# Designing a minibinder against an archaeal prefoldin beta subunit

An exposed β-strand offers backbone hydrogen bonds to a partner strand, but the side chains around it must be accommodated too. On prefoldin subunit beta from Candidatus Pacearchaeota, that meant covering oily methionines and a tyrosine while lying against a glutamate-rich helix, whose charges are costly to strip of water.

Target sequence: MDQEKIQELQVLERNLQNFSMQRQAFQMELNEAENALNEIKNSSSDIYKMTGTIMIKADKEKTVKELEEKKKLLEMRISSIEKQESLVSSNAEKIRKEIEKDKK

Starting binder, 63 residues: MFTFYFIIRKNRSSGRFKVRAYLLSRDRELRESFRRLAPRLSSNGSEEDIVREAALPARRLLR

All structures and outcomes here were in silico predictions of binding, not measurements.

The binder began with its first strand paired to target Asp46, Tyr48 and Met50. Its second strand lay against the acidic helix, and its own two helices flanked the sheet. Each mutant was made from, and compared with, the baseline, meaning the best design so far. Mutations always refer to the binder.

1. With Arg26Trp and Val51Ile, the modelled interface deteriorated. In the binder's loop, Arg26 had rested on target Phe26, whereas tryptophan lost that contact and made a backbone hydrogen bond to target Glu29. Ile51, in the second helix, touched target Tyr48 and Met55 as valine had. The lost loop packing may have mattered, but the starting design remained the baseline.

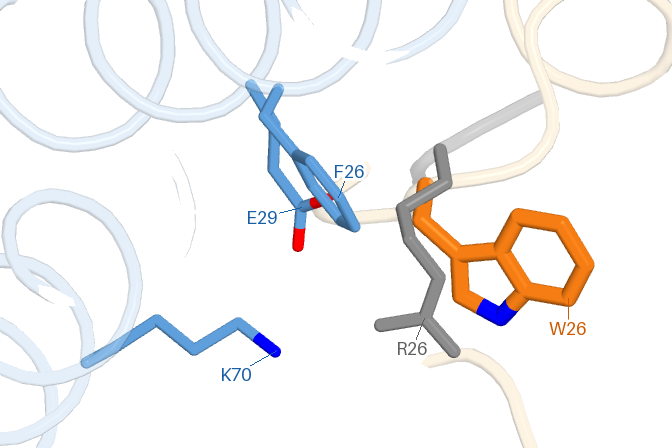
Arg26Trp near target Phe26, Glu29 and Lys70, with the old side chain gray, the new one orange and target residues blue. The close-ups each come from a single predicted structure, whose polar contacts are dashed; some don't hold up in repeat predictions, and the text doesn't count them.

2. Leu23Lys, Ser25Gly, Arg28Phe and Arg31Met together sent predicted affinity sharply down, leaving no reliable binding pose. Of the original residues, only Arg31, against target Met28, had made substantial contact. Disruption of the binder's own strand-to-helix turn was possible, though no single mutation could be blamed.

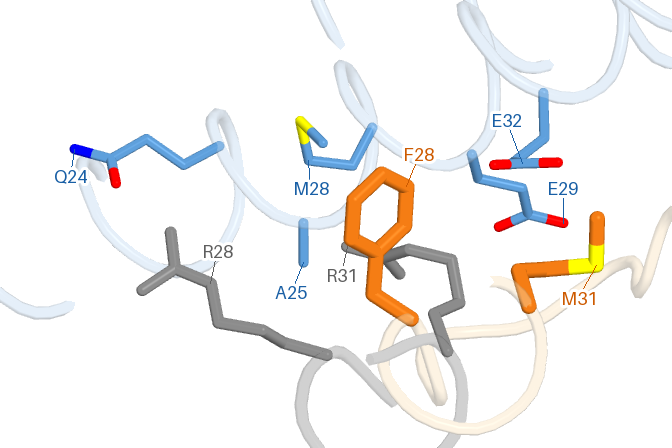
Arg31Met and Arg28Phe, overlaid on the baseline pose, with target Gln24, Ala25, Met28, Glu29 and Glu32.

3. Phe4Asp and Arg59Ser caused a severe deterioration of the modelled interface, and the binder could not be placed confidently. Both original side chains had covered target Met50, and Phe4 had also paired with its backbone. Aspartate is a poor strand former and, like serine, offers little to an oily methionine.

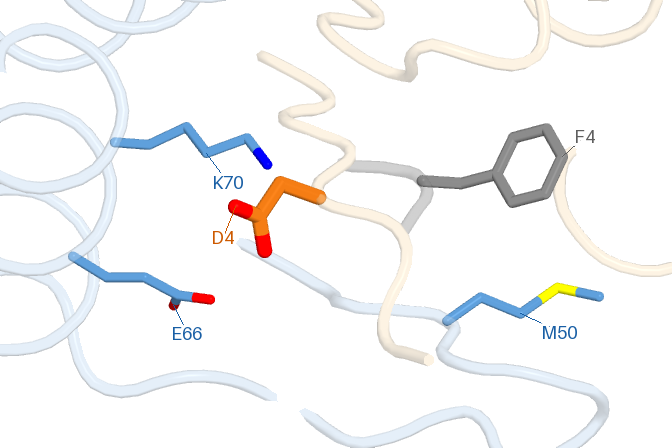
Phe4Asp, overlaid on the baseline pose, with target Met50, Glu66 and Lys70.

4. Under Phe6Tyr, Tyr22Pro, Arg28Ser and Arg31Trp, predicted affinity fell steeply and no trustworthy pose emerged. Phe6 had sat against target Tyr48, Met50 and Met55, and Tyr22 against target Asn35, Ala36 and Glu39. Proline lacks a backbone amide hydrogen and may have broken the second strand, although any of the four could have contributed.

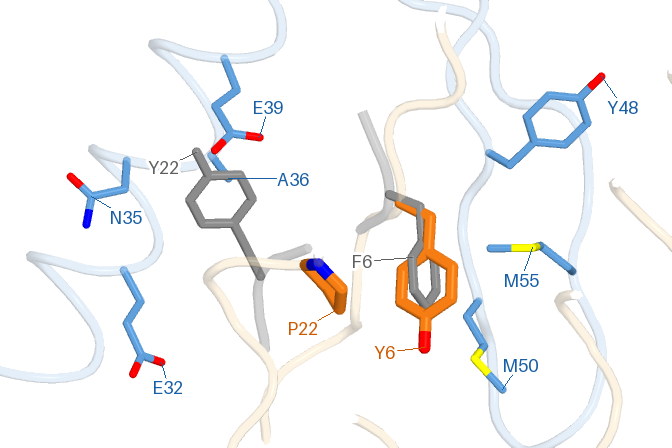
Phe6Tyr and Tyr22Pro with target Glu32, Asn35, Ala36, Glu39, Tyr48, Met50 and Met55.

5. Arg9Lys and Ser25Thr improved the modelled interface, and both entered the baseline. At the end of the first strand, lysine preserved arginine's salt bridge to target Glu39 and its contact with Ser43, while adding packing on target Glu39 and Ser45. Thr25 only grazed target Glu29, as serine had. A closer lysine fit was therefore a plausible, unproven explanation.

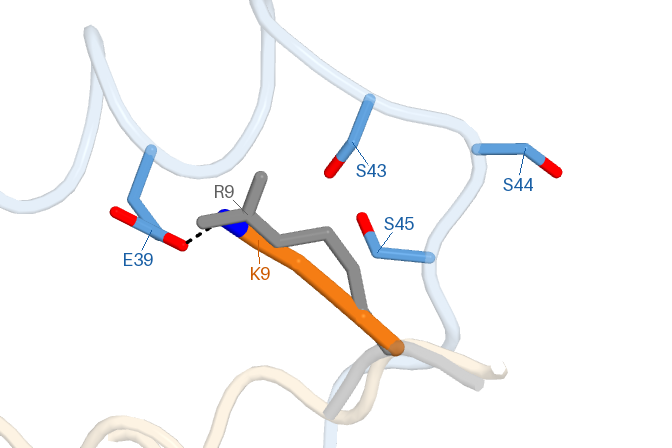
Arg9Lys with target Glu39, Ser43, Ser44 and Ser45.

6. With Phe4Gln and Ile7Val, predicted affinity fell. Gln4 retained the backbone bond and packing with target Met50, and Val7 still met target Glu39 and Ile40. Peripheral contacts were both gained and lost. The pairing survived, so reduced hydrophobic surface along the first strand may have been the cost.

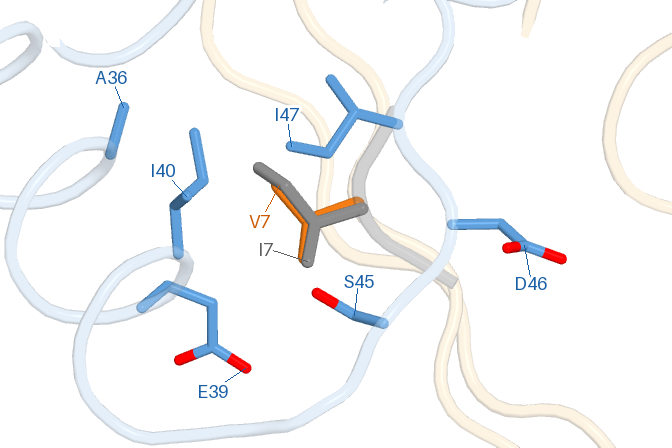
Ile7Val with target Ala36, Glu39, Ile40, Ser45, Asp46 and Ile47.

7. After Phe2Pro, Phe17Tyr and Arg31Met, predicted affinity rose, and all three were kept. Met31 lay against target Met28 and Glu32 as arginine had, while position 2 remained marginal and position 17 made no lasting contact. Elsewhere, binder Leu23 gained a backbone hydrogen bond to target Glu32, and binder Ile7 reached target Ala36. Arg31Met had also appeared in mutant 2, showing how a grouped result can hide an acceptable mutation.

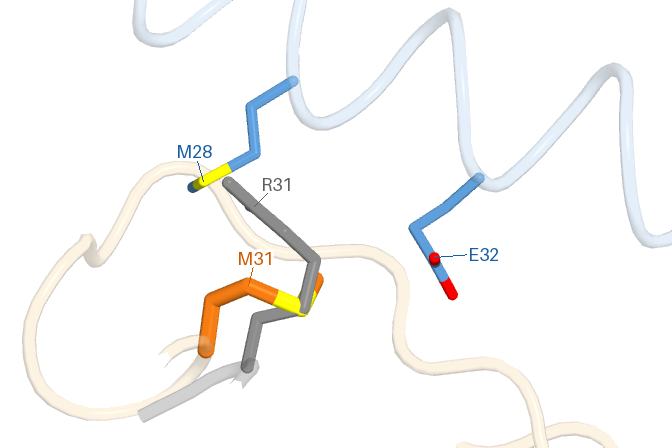
Arg31Met with target Met28 and Glu32.

8. Pro2Ala, Phe6Gln, Tyr22Gln and Glu47Asp made the modelled interface deteriorate drastically, with no dependable pose. The glutamines removed the rings covering the target's strand and helix. Binder Glu47 had hydrogen-bonded to target Tyr48 and formed a salt bridge with target Lys57, partners that a shorter aspartate might not reach.

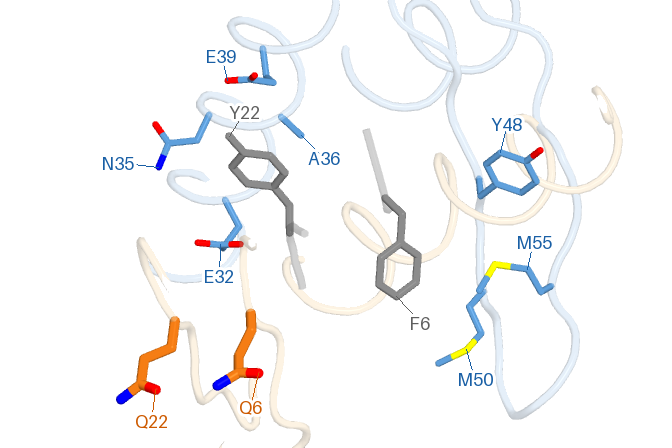
Phe6Gln and Tyr22Gln, overlaid on the baseline pose, with target Glu32, Asn35, Ala36, Glu39, Tyr48, Met50 and Met55.

9. With Arg26Thr and Val51Leu, the modelled interface improved, giving a new baseline. Threonine stayed against target Ala25 and Phe26 but gave up arginine's salt bridge to Glu29, so that charge pair was evidently dispensable. Leu51 met the same target Tyr48 and Met55 as valine. The contacts did not explain the gain.

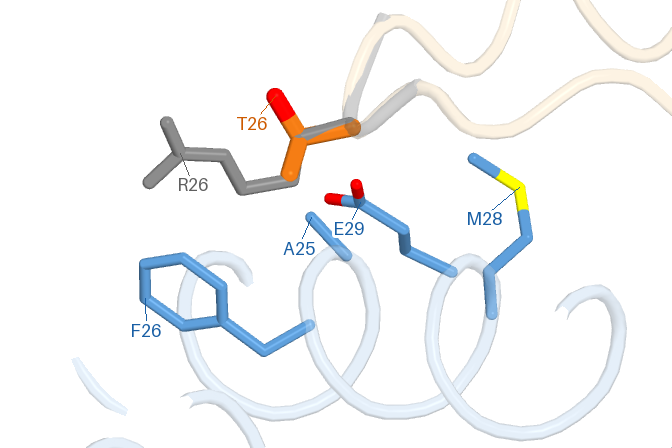
Arg26Thr with target Ala25, Phe26, Met28 and Glu29.

10. Leu24Phe and Glu47Val lowered predicted affinity greatly. Leu24 had nestled against target Glu29, Glu32 and Ala33, whereas the larger ring left Glu29 and reached target Leu67 and Lys70. Binder Tyr22 and Leu23 lost hydrogen bonds, suggesting a displaced second strand. Val47 removed the like-charge pairing with target Asp46, but also the hydrogen bond to Tyr48.

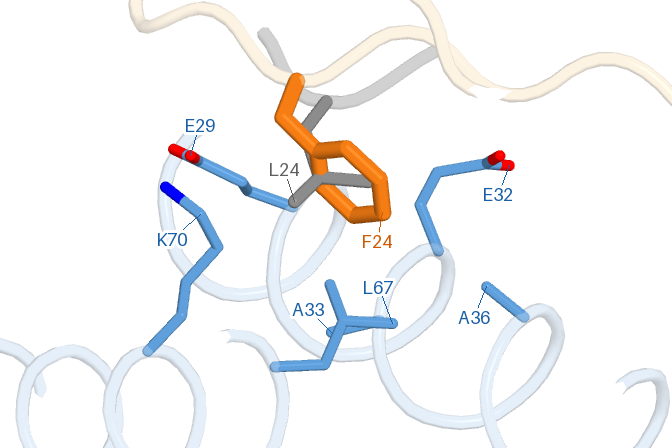
Leu24Phe with target Glu29, Glu32, Ala33, Ala36, Leu67 and Lys70.

11. Phe6Met, Leu23Gly and Leu62Asp brought a large drop in predicted affinity. Met6 kept the backbone bond to target Tyr48 and the packing on Met55, and Gly23 kept its bond to target Glu32. Asp62 lost leucine's contact with target Gly52, and binder Lys9 and Tyr22 lost hydrogen bonds to target Glu39. Glycine and aspartate may also have weakened the binder's own hydrophobic packing.

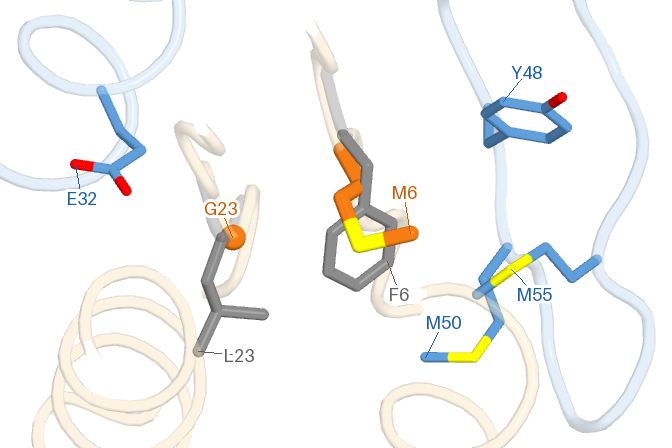
Phe6Met and Leu23Gly with target Glu32, Tyr48, Met50 and Met55.

12. When Ile8Leu, Arg20Lys, Arg52Lys and Pro57Phe were combined, predicted affinity rose, and all four were carried forward. Lys20, on the second strand, added a salt bridge to target Glu39, which arginine had merely touched. Leu8 preserved the backbone bond to target Asp46 and the packing on Tyr48, and binder Thr3 gained a hydrogen bond to target Thr51. Positions 52 and 57 made no steady target contact, though removing a proline could have steadied the second helix.

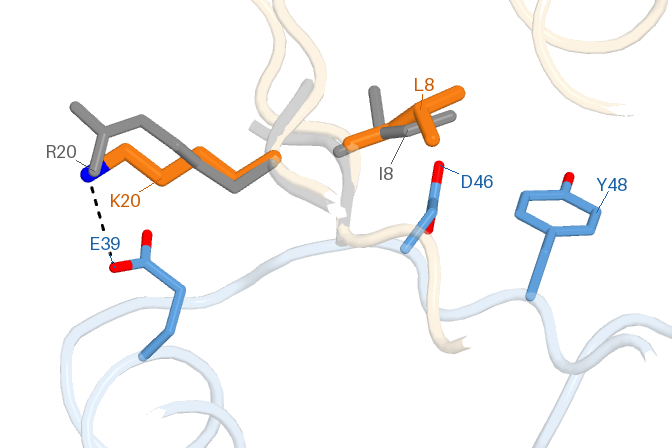
Ile8Leu and Arg20Lys with target Glu39, Asp46 and Tyr48.

13. Given Leu8Val, Ser13Lys, Tyr22Phe and Leu24Val, the modelled interface deteriorated. Val8, Phe22 and Val24 kept their predecessors' partners, Val24 also touched target Lys70, and position 13 stayed clear of the target. Binder Leu23 lost its backbone bond to target Glu32, perhaps because the trimmed side chains seated the sheet differently.

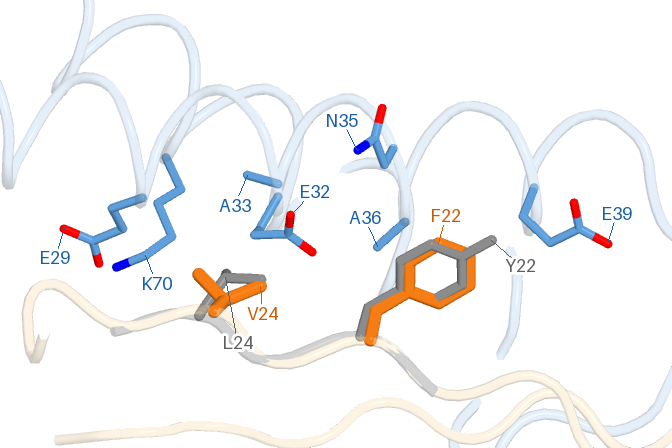
Leu24Val and Tyr22Phe with target Glu29, Glu32, Ala33, Asn35, Ala36, Glu39 and Lys70.

14. Met1Asn and Ala58Phe reduced predicted affinity. Asparagine abandoned methionine's contact with target Thr51, and binder Thr3 lost its hydrogen bond there. Phe58 touched target Met50 as alanine had, and nearby packing increased, but this apparently did not offset the losses.

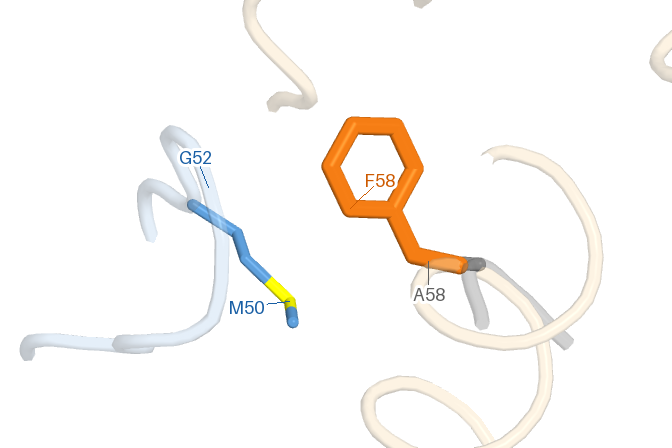
Ala58Phe with target Met50 and Gly52.

15. With Leu23Ile, Leu24Lys, Thr25Met and Arg28Ala, the modelled interface deteriorated badly. Positions 23 and 24 lost their hold on target Glu29, Glu32 and Ala33, and Met25 only brushed Glu29. Ala28 lost arginine's hydrogen bond to target Gln24, and binder Thr26 left target Ala25 and Phe26. Despite the nearby acids, lysine found no salt bridge, suggesting that position 24 needed hydrophobic fit more than charge.

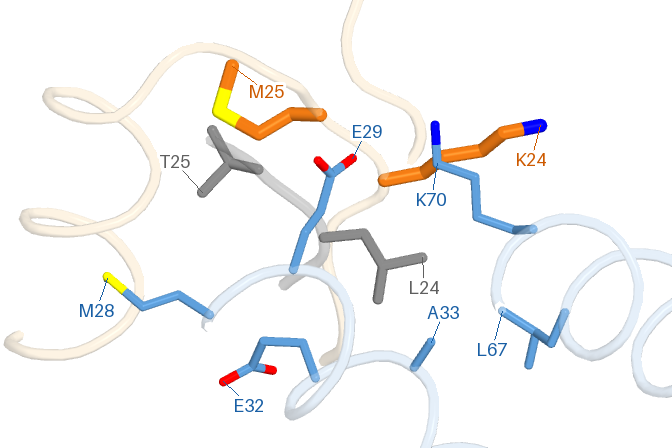
Leu24Lys and Thr25Met with target Met28, Glu29, Glu32, Ala33, Leu67 and Lys70.

16. Leu8Trp and Glu47Arg produced a steep fall in predicted affinity. Arg47 turned the repulsion with target Asp46 into a salt bridge but lost the hydrogen bond to Tyr48. Trp8 kept leucine's contacts with those same residues. Two bulky side chains may have crowded this spot, though the contacts alone did not account for the fall.

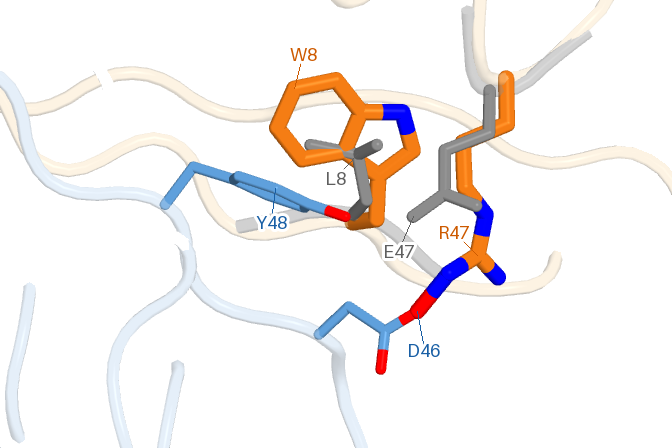
Leu8Trp and Glu47Arg with target Asp46 and Tyr48.

17. Following Phe4Ile, Thr26Val and Phe34Ile, the modelled interface deteriorated. Ile4 maintained the backbone pairing with target Met50, but Val26 lost threonine's contact with target Glu29, and Ile34 no longer grazed target Glu32. Binder Leu23 and Arg28 also lost their hydrogen bonds. Threonine's hydroxyl may have suited this acidic edge better than a methyl group.

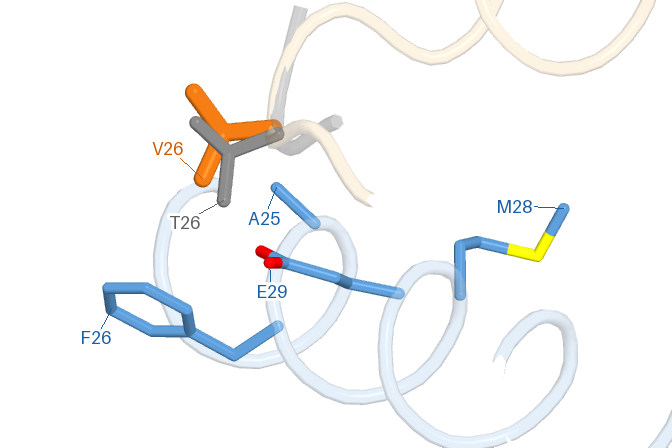
Thr26Val with target Ala25, Phe26, Met28 and Glu29.

18. Ser13Arg and Glu47Lys left predicted affinity essentially unchanged, and the baseline stood. Position 13 still made no steady contact. Lys47 formed a salt bridge with target Asp46 and packed on Tyr48, but lost the hydrogen bond and lay near target Lys57. It seemed to trade one repulsion for another, and it suggested that positive charge alone had not caused the fall in mutant 16.

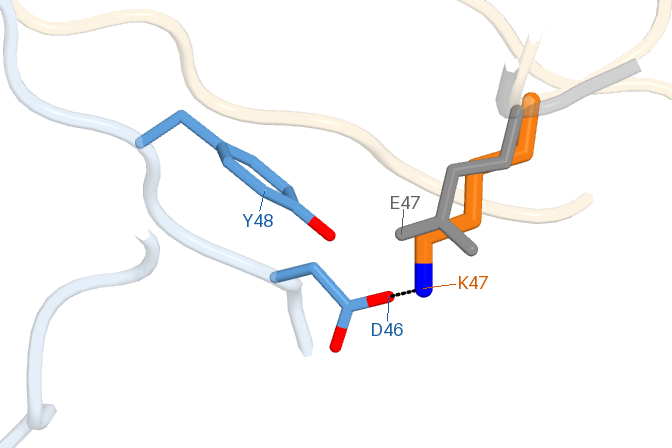
Glu47Lys with target Asp46 and Tyr48.

19. With Thr3Val, Lys9Tyr and Leu23Asn, predicted affinity fell. Val3 stayed on target Lys49 but could not hydrogen-bond to Thr51. Tyr9 added hydrogen bonds to target Glu39 and Ser43, and Asn23 kept the backbone bond to target Glu32, while binder Ile7 lost its packing on target Glu39. Tyrosine's new bonds apparently could not compensate for the accompanying changes.

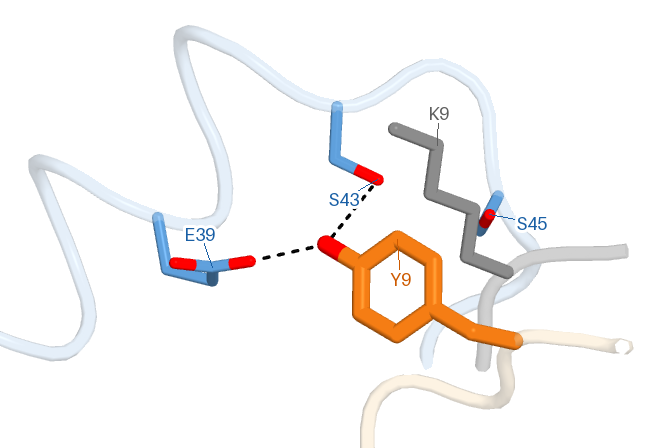
Lys9Tyr with target Glu39, Ser43 and Ser45.

The best design overall was mutant 12, with a confidently modelled interface and a predicted affinity far above that of the start.

Final binder: MPTFYFILKKNRSSGRYKVKAYLLTTDRELMESFRRLAPRLSSNGSEEDILKEAALFARRLLR

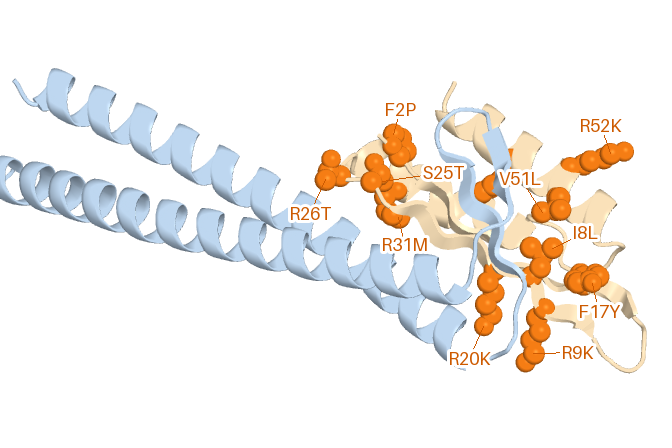
The final complex, with the target pale blue, the binder pale orange and side chains that differ from the start as orange spheres.

Because mutations always came in groups, the preferences for single positions remained inferences. The predictions favored a continuous strand pairing, with binder Phe4, Phe6 and Leu8 bonded to the backbone of target Met50, Tyr48 and Asp46. Every mutant replacing either phenylalanine fared worse. Binder Thr3 supplied a hydroxyl to target Thr51, while Tyr5 and Ile7 packed between the target's strand and helices, and Leu51 and Ala58 covered target Tyr48 and Met50.

Along the acidic helix, the predictions favored tyrosine at binder position 22, leucines at 23 and 24, a small polar threonine at 26, and lysines at 9 and 20 near target Glu39. Binder Arg28 and Met31 covered the far end, at target Gln24 and Met28. Position 47 accepted glutamate or lysine. The changes to avoid, on these predictions, were proline or glycine in the second strand, polar replacements for the hydrophobic anchors, and large rings at positions 8, 24 or 26. An extra salt bridge or hydrogen bond did not by itself ensure a better modelled interface.